# Swapping side chains on a nanobody against Hfq

The target is the RNA-binding protein Hfq from Verminephrobacter eiseniae: MSNKGQLLQEPFLNTLRREHVPVSIYLVNGIKLQGQIESFDQYVVLLRNTVTQMVFKHAISTIVPGRAVHFSTAEPADANSNNG

The starting binder is a nanobody (VHH): QVQLVESGGALVQPGGSLRLSCAASGFTFSNAYLRWYRQAPGKEREWVAGINPSGRVPSYEDSVKGRFTISRDDARNTVYLQMNSLKPEDTAVYYCAAADVRRPDPGTATLYWGQGTQVTVSS

Folding the sequences together gives this model.
Amino acid sequence: MSNKGQLLQEPFLNTLRREHVPVSIYLVNGIKLQGQIESFDQYVVLLRNTVTQMVFKHAISTIVPGRAVHFSTAEPADANSNNG
Amino acid sequence: QVQLVESGGALVQPGGSLRLSCAASGFTFSNAYLRWYRQAPGKEREWVAGINPSGRVPSYEDSVKGRFTISRDDARNTVYLQMNSLKPEDTAVYYCAAADVRRPDPGTATLYWGQGTQVTVSS
Repeated sequence: MSNKGQLLQEPFLNTLRREHVPVSIYLVNGIKLQGQIESFDQYVVLLRNTVTQMVFKHAISTIVPGRAVHFSTAEPADANSNNG
Repeated sequence: QVQLVESGGALVQPGGSLRLSCAASGFTFSNAYLRWYRQAPGKEREWVAGINPSGRVPSYEDSVKGRFTISRDDARNTVYLQMNSLKPEDTAVYYCAAADVRRPDPGTATLYWGQGTQVTVSS
């Protein structure tokens, strides 16, 4: 599993949402989106700027925070094995 | 033009049940990703439940699992939220949201919101 799996984990997304961190979301088709994460579920991320867009997690290549973030439950690990 | 109209919000006692409905028009409902959100006074809007077009697989925020059920009726262009075992913490304005997904796979979709319906759980 690549960095995509780590970047889409709930602790990472929750930190970005709670702290209103500006993000860039790069899609697998090369499109770049910018805004703040309003909410998410297991399938989608809602990205807010002048409008709100539903961004499908399977279409996301990477999410880049606009500033440094810290999250306490990060599993930066490669070896994501168990989802409980 | 796109319209989402929620109904069914009411005042109920703790432990009670409500069924919310959201009637949709102005887009291809069968292709839509459907979600319920809620916003309590002084809080940010939060996701409650969702249901996808292709799999009809529902998903829920942890605090409502086992109590709430989302469903869709594509023939009537309507999404429902059955809410059981209601708690004071469920008090909020509930919003229906829909994302109209172009075929074959646009990667993103415009999100539309309803006006909301008030649910109050109080004794």

The site of interest on Hfq consists mostly of strand residues, including Leu27, Leu33, Val44, Leu46 and the stretch from Thr52 to Phe56. It also takes in loop residues such as Asp41 and Tyr43, and Arg17 in a helix.

All structures and binding effects here come from computation, not measurement. Numbering runs sequentially along each chain and follows no antibody scheme. Each trial makes one or more swaps in the parent, the best binder so far, and residues below belong to the binder unless assigned to the target.

## 1. Arg35Phe + Thr108Lys

Is this variant predicted to bind less or more avidly than the parent?

Less avidly. CDR1 trades a positive charge for an aromatic ring, while CDR3 gains a positive charge. Neither the starting design nor the variant can be placed reliably on Hfq, so contacts offer no explanation. Both swaps are dropped.

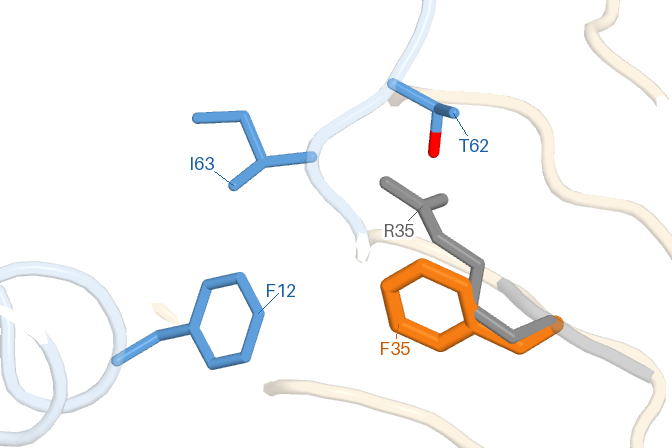
Arg35Phe near target Phe12, Thr62 and Ile63, with the parent laid onto the new pose, the old side chain in gray, the new in orange and target residues in blue. Only one of the repeated predictions is pictured each time, with dashes for its possible hydrogen bonds; only those that persist from model to model count as bonds in the text.

## 2. Ser59Gly + Ala99Val + Asp105Asn

Should we expect these swaps to boost binding?

No, expect a decline. CDR2 loses a small hydroxyl side chain, and CDR3 gains a branched hydrophobic group while losing a negative charge. The binding geometry remains uncertain, and no single swap can be blamed. The parent stays.

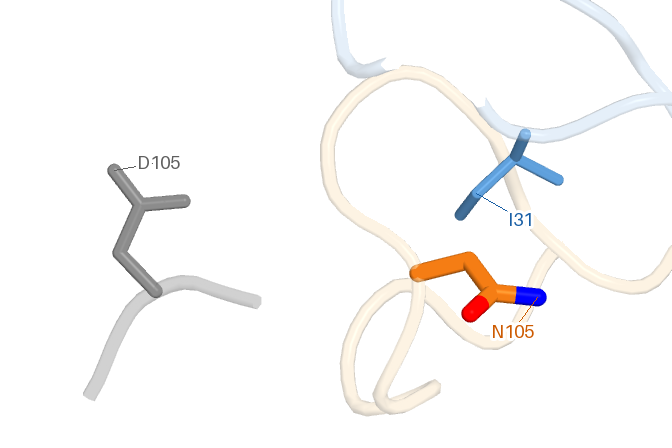
Asp105Asn near target Ile31, with the parent overlaid on the new pose.

## 3. Val57Trp

Does this variant lose or gain affinity relative to the parent?

It loses predicted affinity. A large indole replaces a compact side chain in CDR2, but the added hydrophobic surface brings no dependable placement on the target. Val57 stays.

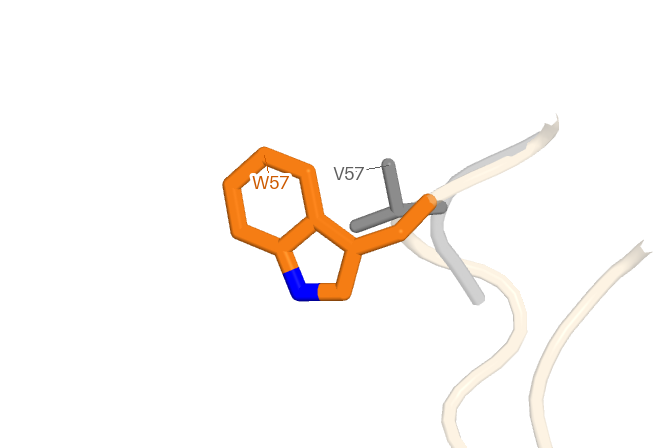
Val57Trp, with the parent overlaid on the new pose and no target residue close enough to draw.

## 4. Gly107Val + Ala109Ser + Thr110Glu

With these CDR3 swaps, does the modelled binder hold Hfq less or more avidly?

Less avidly. The swaps restrict a flexible glycine position and add a hydroxyl and a negative charge. Without a trustworthy complex, their effects cannot be traced to contacts. All three are discarded.

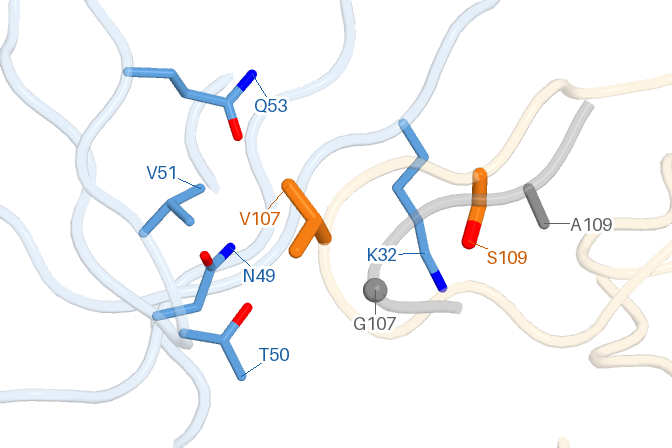
Gly107Val + Ala109Ser near target Lys32, Asn49, Thr50, Val51 and Gln53, with the parent overlaid on the new pose.

## 5. Tyr33Gly + Asn52Leu

Is a boost in binding likely from this pair?

No, a decline is predicted. CDR1 loses an aromatic side chain, and a polar amide in CDR2 becomes hydrophobic. How the binder sits is still unresolved, so the cause is open. The parent is unchanged.

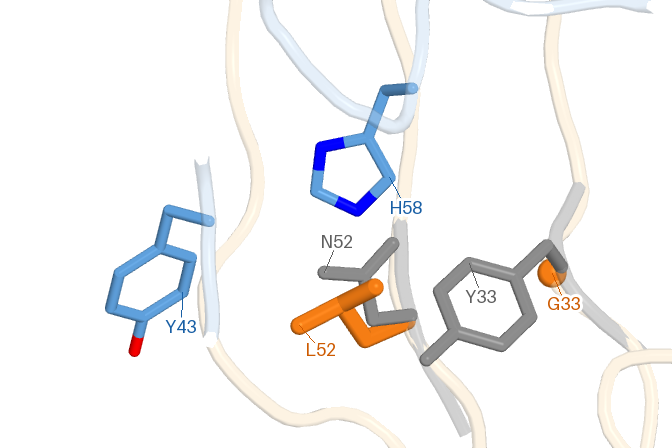
Tyr33Gly + Asn52Leu near target Tyr43 and His58, with the parent overlaid on the new pose.

## 6. Thr108Trp

Is affinity lost or gained with tryptophan at this CDR3 position?

The prediction is a loss. Tryptophan is much larger than threonine and lacks its branch next to the backbone, but neither design docks convincingly enough to show whether that matters. The swap is dropped.

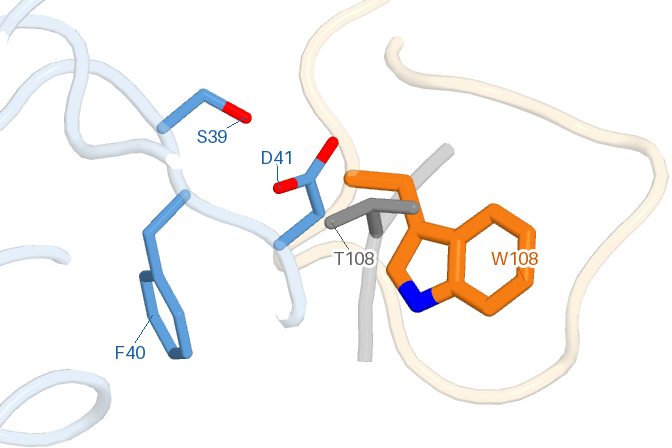
Thr108Trp near target Ser39, Phe40 and Asp41, with the parent overlaid on the new pose.

## 7. Tyr33Ala

Does the alanine variant bind less or more avidly than the parent?

Less avidly, as computed. No reliable contacts are available, but this swap tests the removal of the CDR1 phenol ring alone. Together with trial 5, it suggests that a large side chain is useful at position 33. The starting design remains the parent.

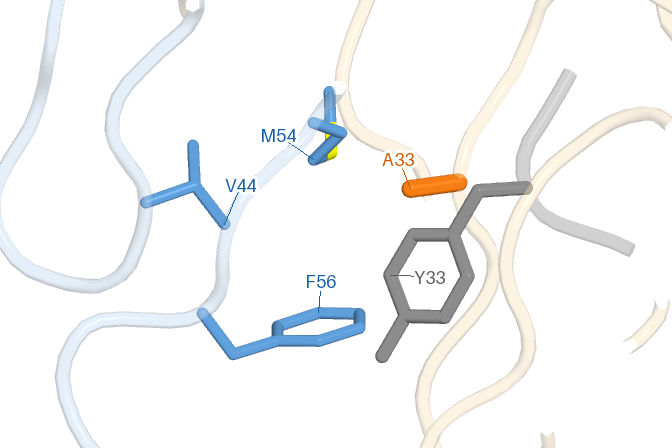
Tyr33Ala with target Val44, Met54 and Phe56.

## 8. Tyr33Trp + Val57Thr

Should we expect this pair to strengthen binding?

Yes, a boost is predicted. For the first time the binder has a well-defined position, with Trp33 in CDR1 resting against target Met54 and Phe56. A broad indole suits these neighbors, a flexible thioether and an aromatic ring, because it can cover nonpolar surface on both.

Thr57 in CDR2, similar to valine in shape but more polar, makes no persistent contact. Trp33 is therefore the likelier contributor, which fits the losses with glycine and alanine there, though the pair is never separated. Both swaps are carried forward.

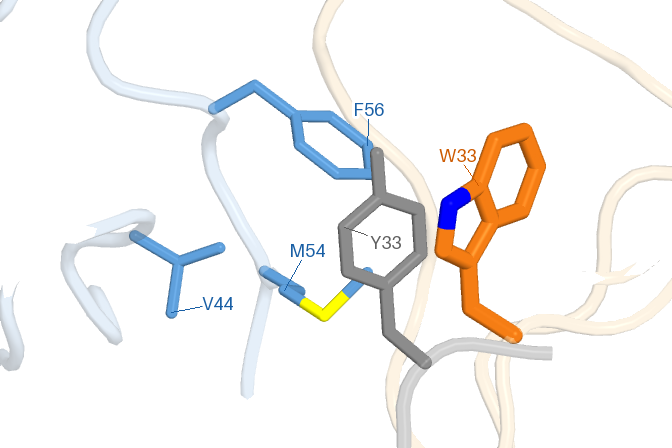
Tyr33Trp with target Val44, Met54 and Phe56.

## 9. Thr108Val + Ala109Ile

Does this variant lose or gain affinity relative to the new parent?

It loses a great deal of predicted affinity. In the parent, Thr108 lies against target Val55, and Ala109 forms a backbone-to-backbone hydrogen bond with target Met54. After the swaps, the binder no longer has a reliable placement.

Backbone pairing requires CDR3 to approach the target strand closely, so added bulk could obstruct it. This trial alone cannot say which swap is responsible, and the pair is rejected.

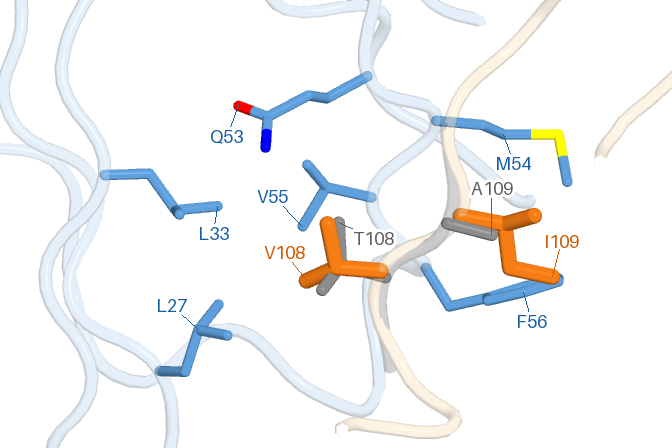
Thr108Val + Ala109Ile with target Leu27, Leu33 and Gln53 through Phe56.

## 10. Thr108Val

With only this swap, does the design bind less or more avidly than the parent?

More avidly, by prediction. Where threonine meets only target Val55, valine nestles among target Leu27, Leu33, Gln53 and Val55. Nearby, Thr110 gains contact with target Val51. Replacing a hydroxyl with a methyl keeps the branched shape and probably suits this largely nonpolar patch better. Val108 joins the parent.

This variant differs from that of trial 9 only at position 109, so the large loss there traces to Ala109Ile, at least alongside Val108.

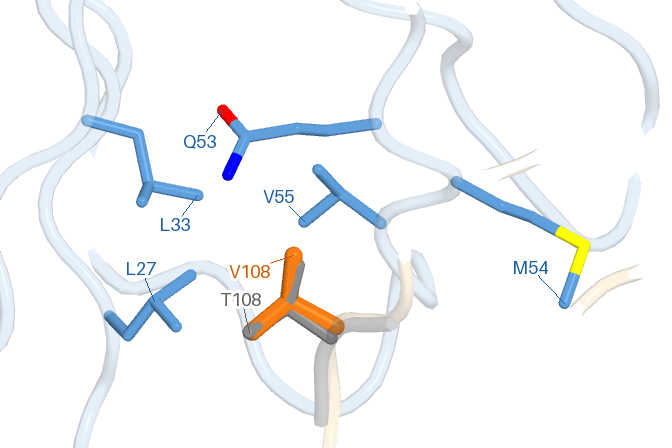
Thr108Val with target Leu27, Leu33, Gln53, Met54 and Val55.

## 11. Arg35Trp + Gly107Asn + Thr110Leu

Are these swaps likely to boost binding?

No, expect a steep decline. Arg35 in CDR1 forms a salt bridge with target Asp41 and leans on target Val44. Tryptophan gives up both and instead meets target Leu46 and Met54. Elsewhere, Glu44 loses its salt bridge to target Arg17, and Trp47 and Ser59 part from target Tyr43, although Trp33 picks up target Tyr43 and Val44.

In CDR3, Asn107 keeps the backbone hydrogen bond to target Phe56 and adds contact with target Ala59, while Leu110 touches target Val51 as threonine does. The new packing plausibly fails to repay the lost charge pairs, but no swap is isolated. None is kept.

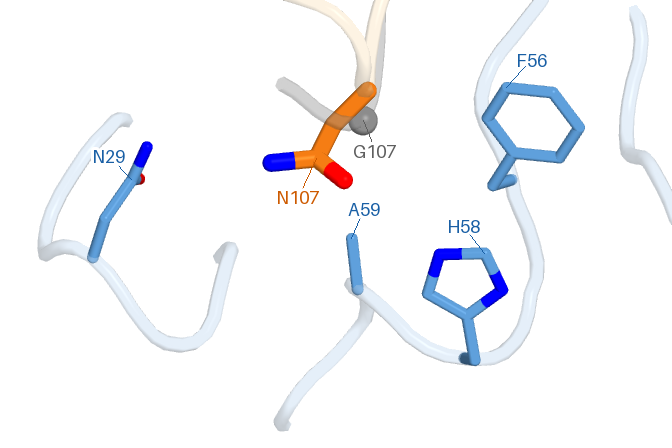
Gly107Asn with target Asn29, Phe56, His58 and Ala59.

## 12. Leu111Thr

Does this CDR3 swap cost affinity or add to it?

It costs predicted affinity. Leu111 fits against target Leu46, Thr52 and Met54, and its backbone hydrogen-bonds to that of target Thr52. Threonine keeps most of this, but exchanges packing against target Met54 for a hydrogen bond to its backbone.

Other contacts shift too. Trp33 moves from target Met54 to target Val44, Arg35 leaves target Val44, and Trp47 leaves target Tyr43. Glu44 gains a hydrogen bond to target His20, and Arg45 a salt bridge to target Glu38. Covering the methionine with nonpolar groups seems to be worth more than these polar additions. Leu111 stays.

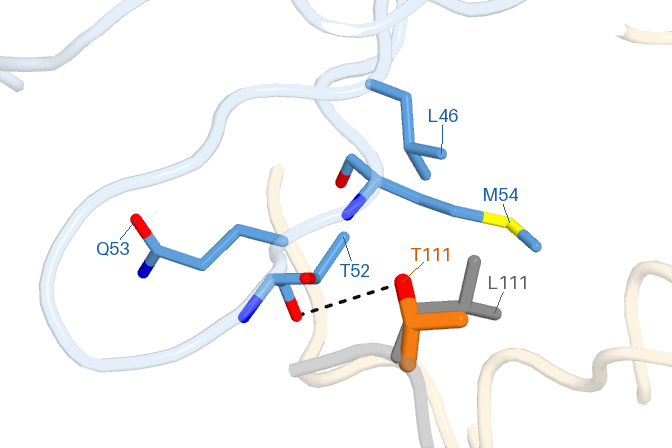
Leu111Thr with target Leu46, Thr52, Gln53 and Met54.

## 13. Asn52Asp + Arg103Leu + Pro106Gly

Is this variant modelled to bind less or more avidly than the parent?

More avidly. Position 52 in CDR2 and position 103 in CDR3 make no lasting target contact before or after. Pro106 grazes target Asn29, and Gly106 only brushes target Leu27, Asn29 and Ala59, so contacts do not explain the gain.

Glycine may let CDR3 settle more easily beside the target strand, or the lower net charge may help, but both ideas are conjecture. All three swaps are carried forward.

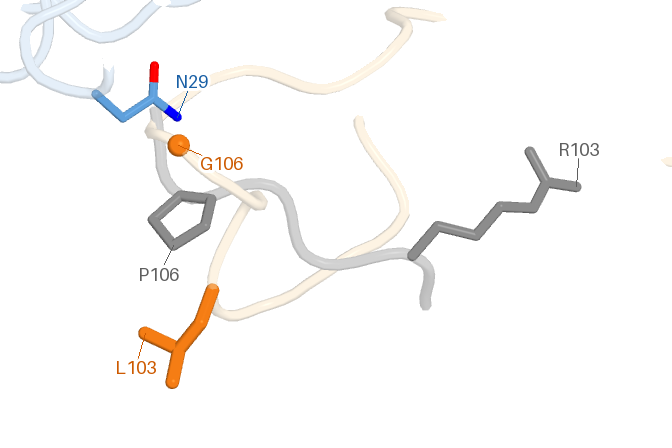
Arg103Leu + Pro106Gly with target Asn29.

## 14. Leu103Gly + Ala109Ser

Should we expect tighter binding from these CDR3 swaps?

No, expect a large decline. Position 103 still has no stable target partner, and Ser109 keeps alanine's backbone hydrogen bond to target Met54. The visible loss lies in the framework, where Trp113 no longer hydrogen-bonds to target Thr52.

That hardly accounts for so large a drop. Another glycine may loosen the loop too much, or position 109 may tolerate little beyond a methyl, as the isoleucine result also suggests. Both swaps are dropped.

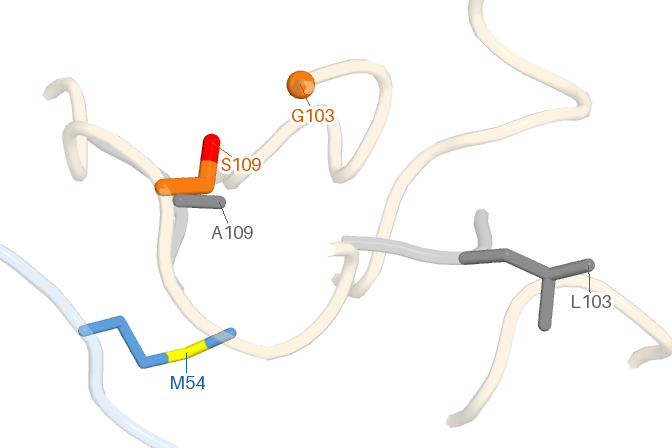
Leu103Gly + Ala109Ser with target Met54.

## 15. Arg35Gly + Ser59Thr

Does this variant lose or gain affinity relative to the parent?

It is predicted to lose heavily. Glycine removes the side chain that pairs with target Asp41 and lies against target Val44. Threonine adds a methyl where Ser59 in CDR2 meets target Tyr43. The resulting binder cannot be positioned with confidence.

Every variant lacking Arg35 fares worse, which suggests that its salt bridge matters, although each also carries other swaps. The parent stays.

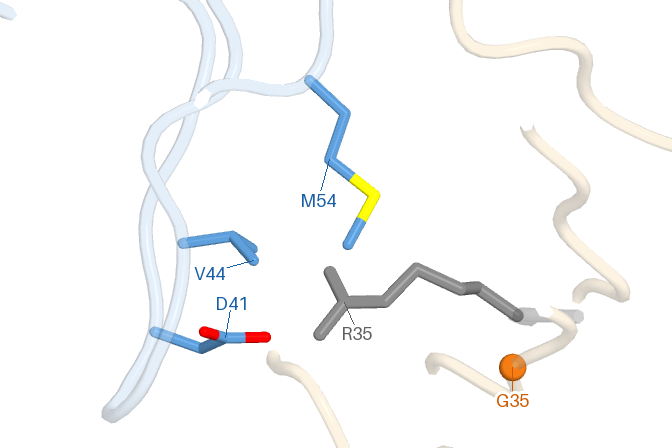
Arg35Gly with target Asp41, Val44 and Met54.

## 16. Gly106Ser + Thr110Asn

Does this CDR3 variant bind less or more avidly than the parent?

Far less avidly, according to the prediction. Ser106 skims target Leu27, Asn29 and Ala59 just as glycine does. Asn110 keeps threonine's faint contacts with target Val51 and Thr52 and adds one with target Gln53. Trp113 again loses its hydrogen bond to target Thr52.

The local contacts explain little. Since the two positions flank residues that pair with the target backbone, a change in loop shape is a possible cause. Neither swap is kept.

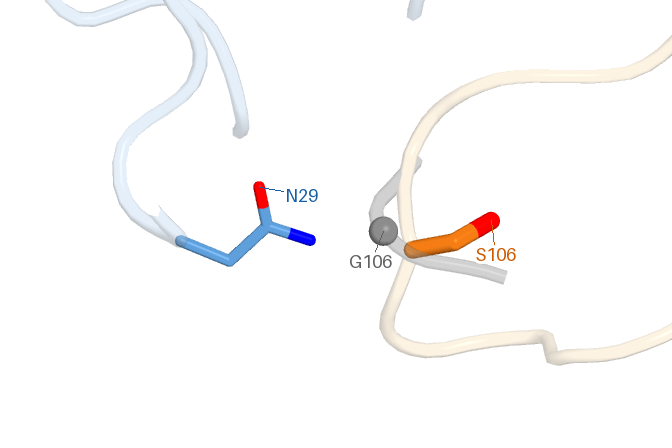
Gly106Ser with target Asn29.

## What Hfq wants from a binder

The best design comes from trial 13 and carries Tyr33Trp + Asn52Asp + Val57Thr + Arg103Leu + Pro106Gly + Thr108Val. It is predicted to bind far better than the start, with a confidently modelled interface.

Its sequence is: QVQLVESGGALVQPGGSLRLSCAASGFTFSNAWLRWYRQAPGKEREWVAGIDPSGRTPSYEDSVKGRFTISRDDARNTVYLQMNSLKPEDTAVYYCAAADVRLPDGGVATLYWGQGTQVTVSS

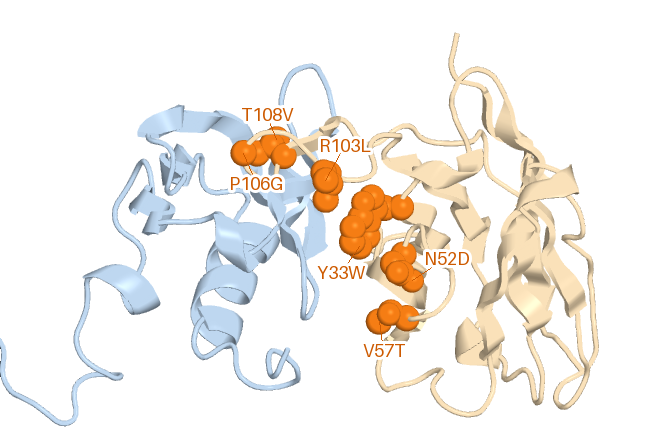
The whole final complex, with the target in pale blue, the binder in pale orange and side chains that differ from the start as orange spheres.

The predictions favor a CDR3 that runs along the target strand, with Gly107, Ala109 and Leu111 bonding backbone to backbone with target Phe56, Met54 and Thr52, respectively. Within that stretch they favor a compact nonpolar valine at 108, a small alanine at 109, and a leucine at 111 long enough to cover target Met54.

Around it, the favored design has a large aromatic at 33 over target Met54 and Phe56, and complementary charges that pair Arg35 with target Asp41 and Glu44 with target Arg17. Ala99, Pro104, Ser59 and the framework aromatics Tyr37, Trp47 and Trp113 complete the packing, though neither these nor the charged residues are tested singly.

The predictions argue against shrinking residue 33, adding bulk at 109, or making 111 short and polar. Less directly, they argue against replacing Arg35 or disturbing the hydrogen bond from Trp113 to target Thr52. They also favor keeping Leu103, Gly106 and Thr110: these make little or no contact with Hfq, yet the combined swaps that replace them bring large predicted losses.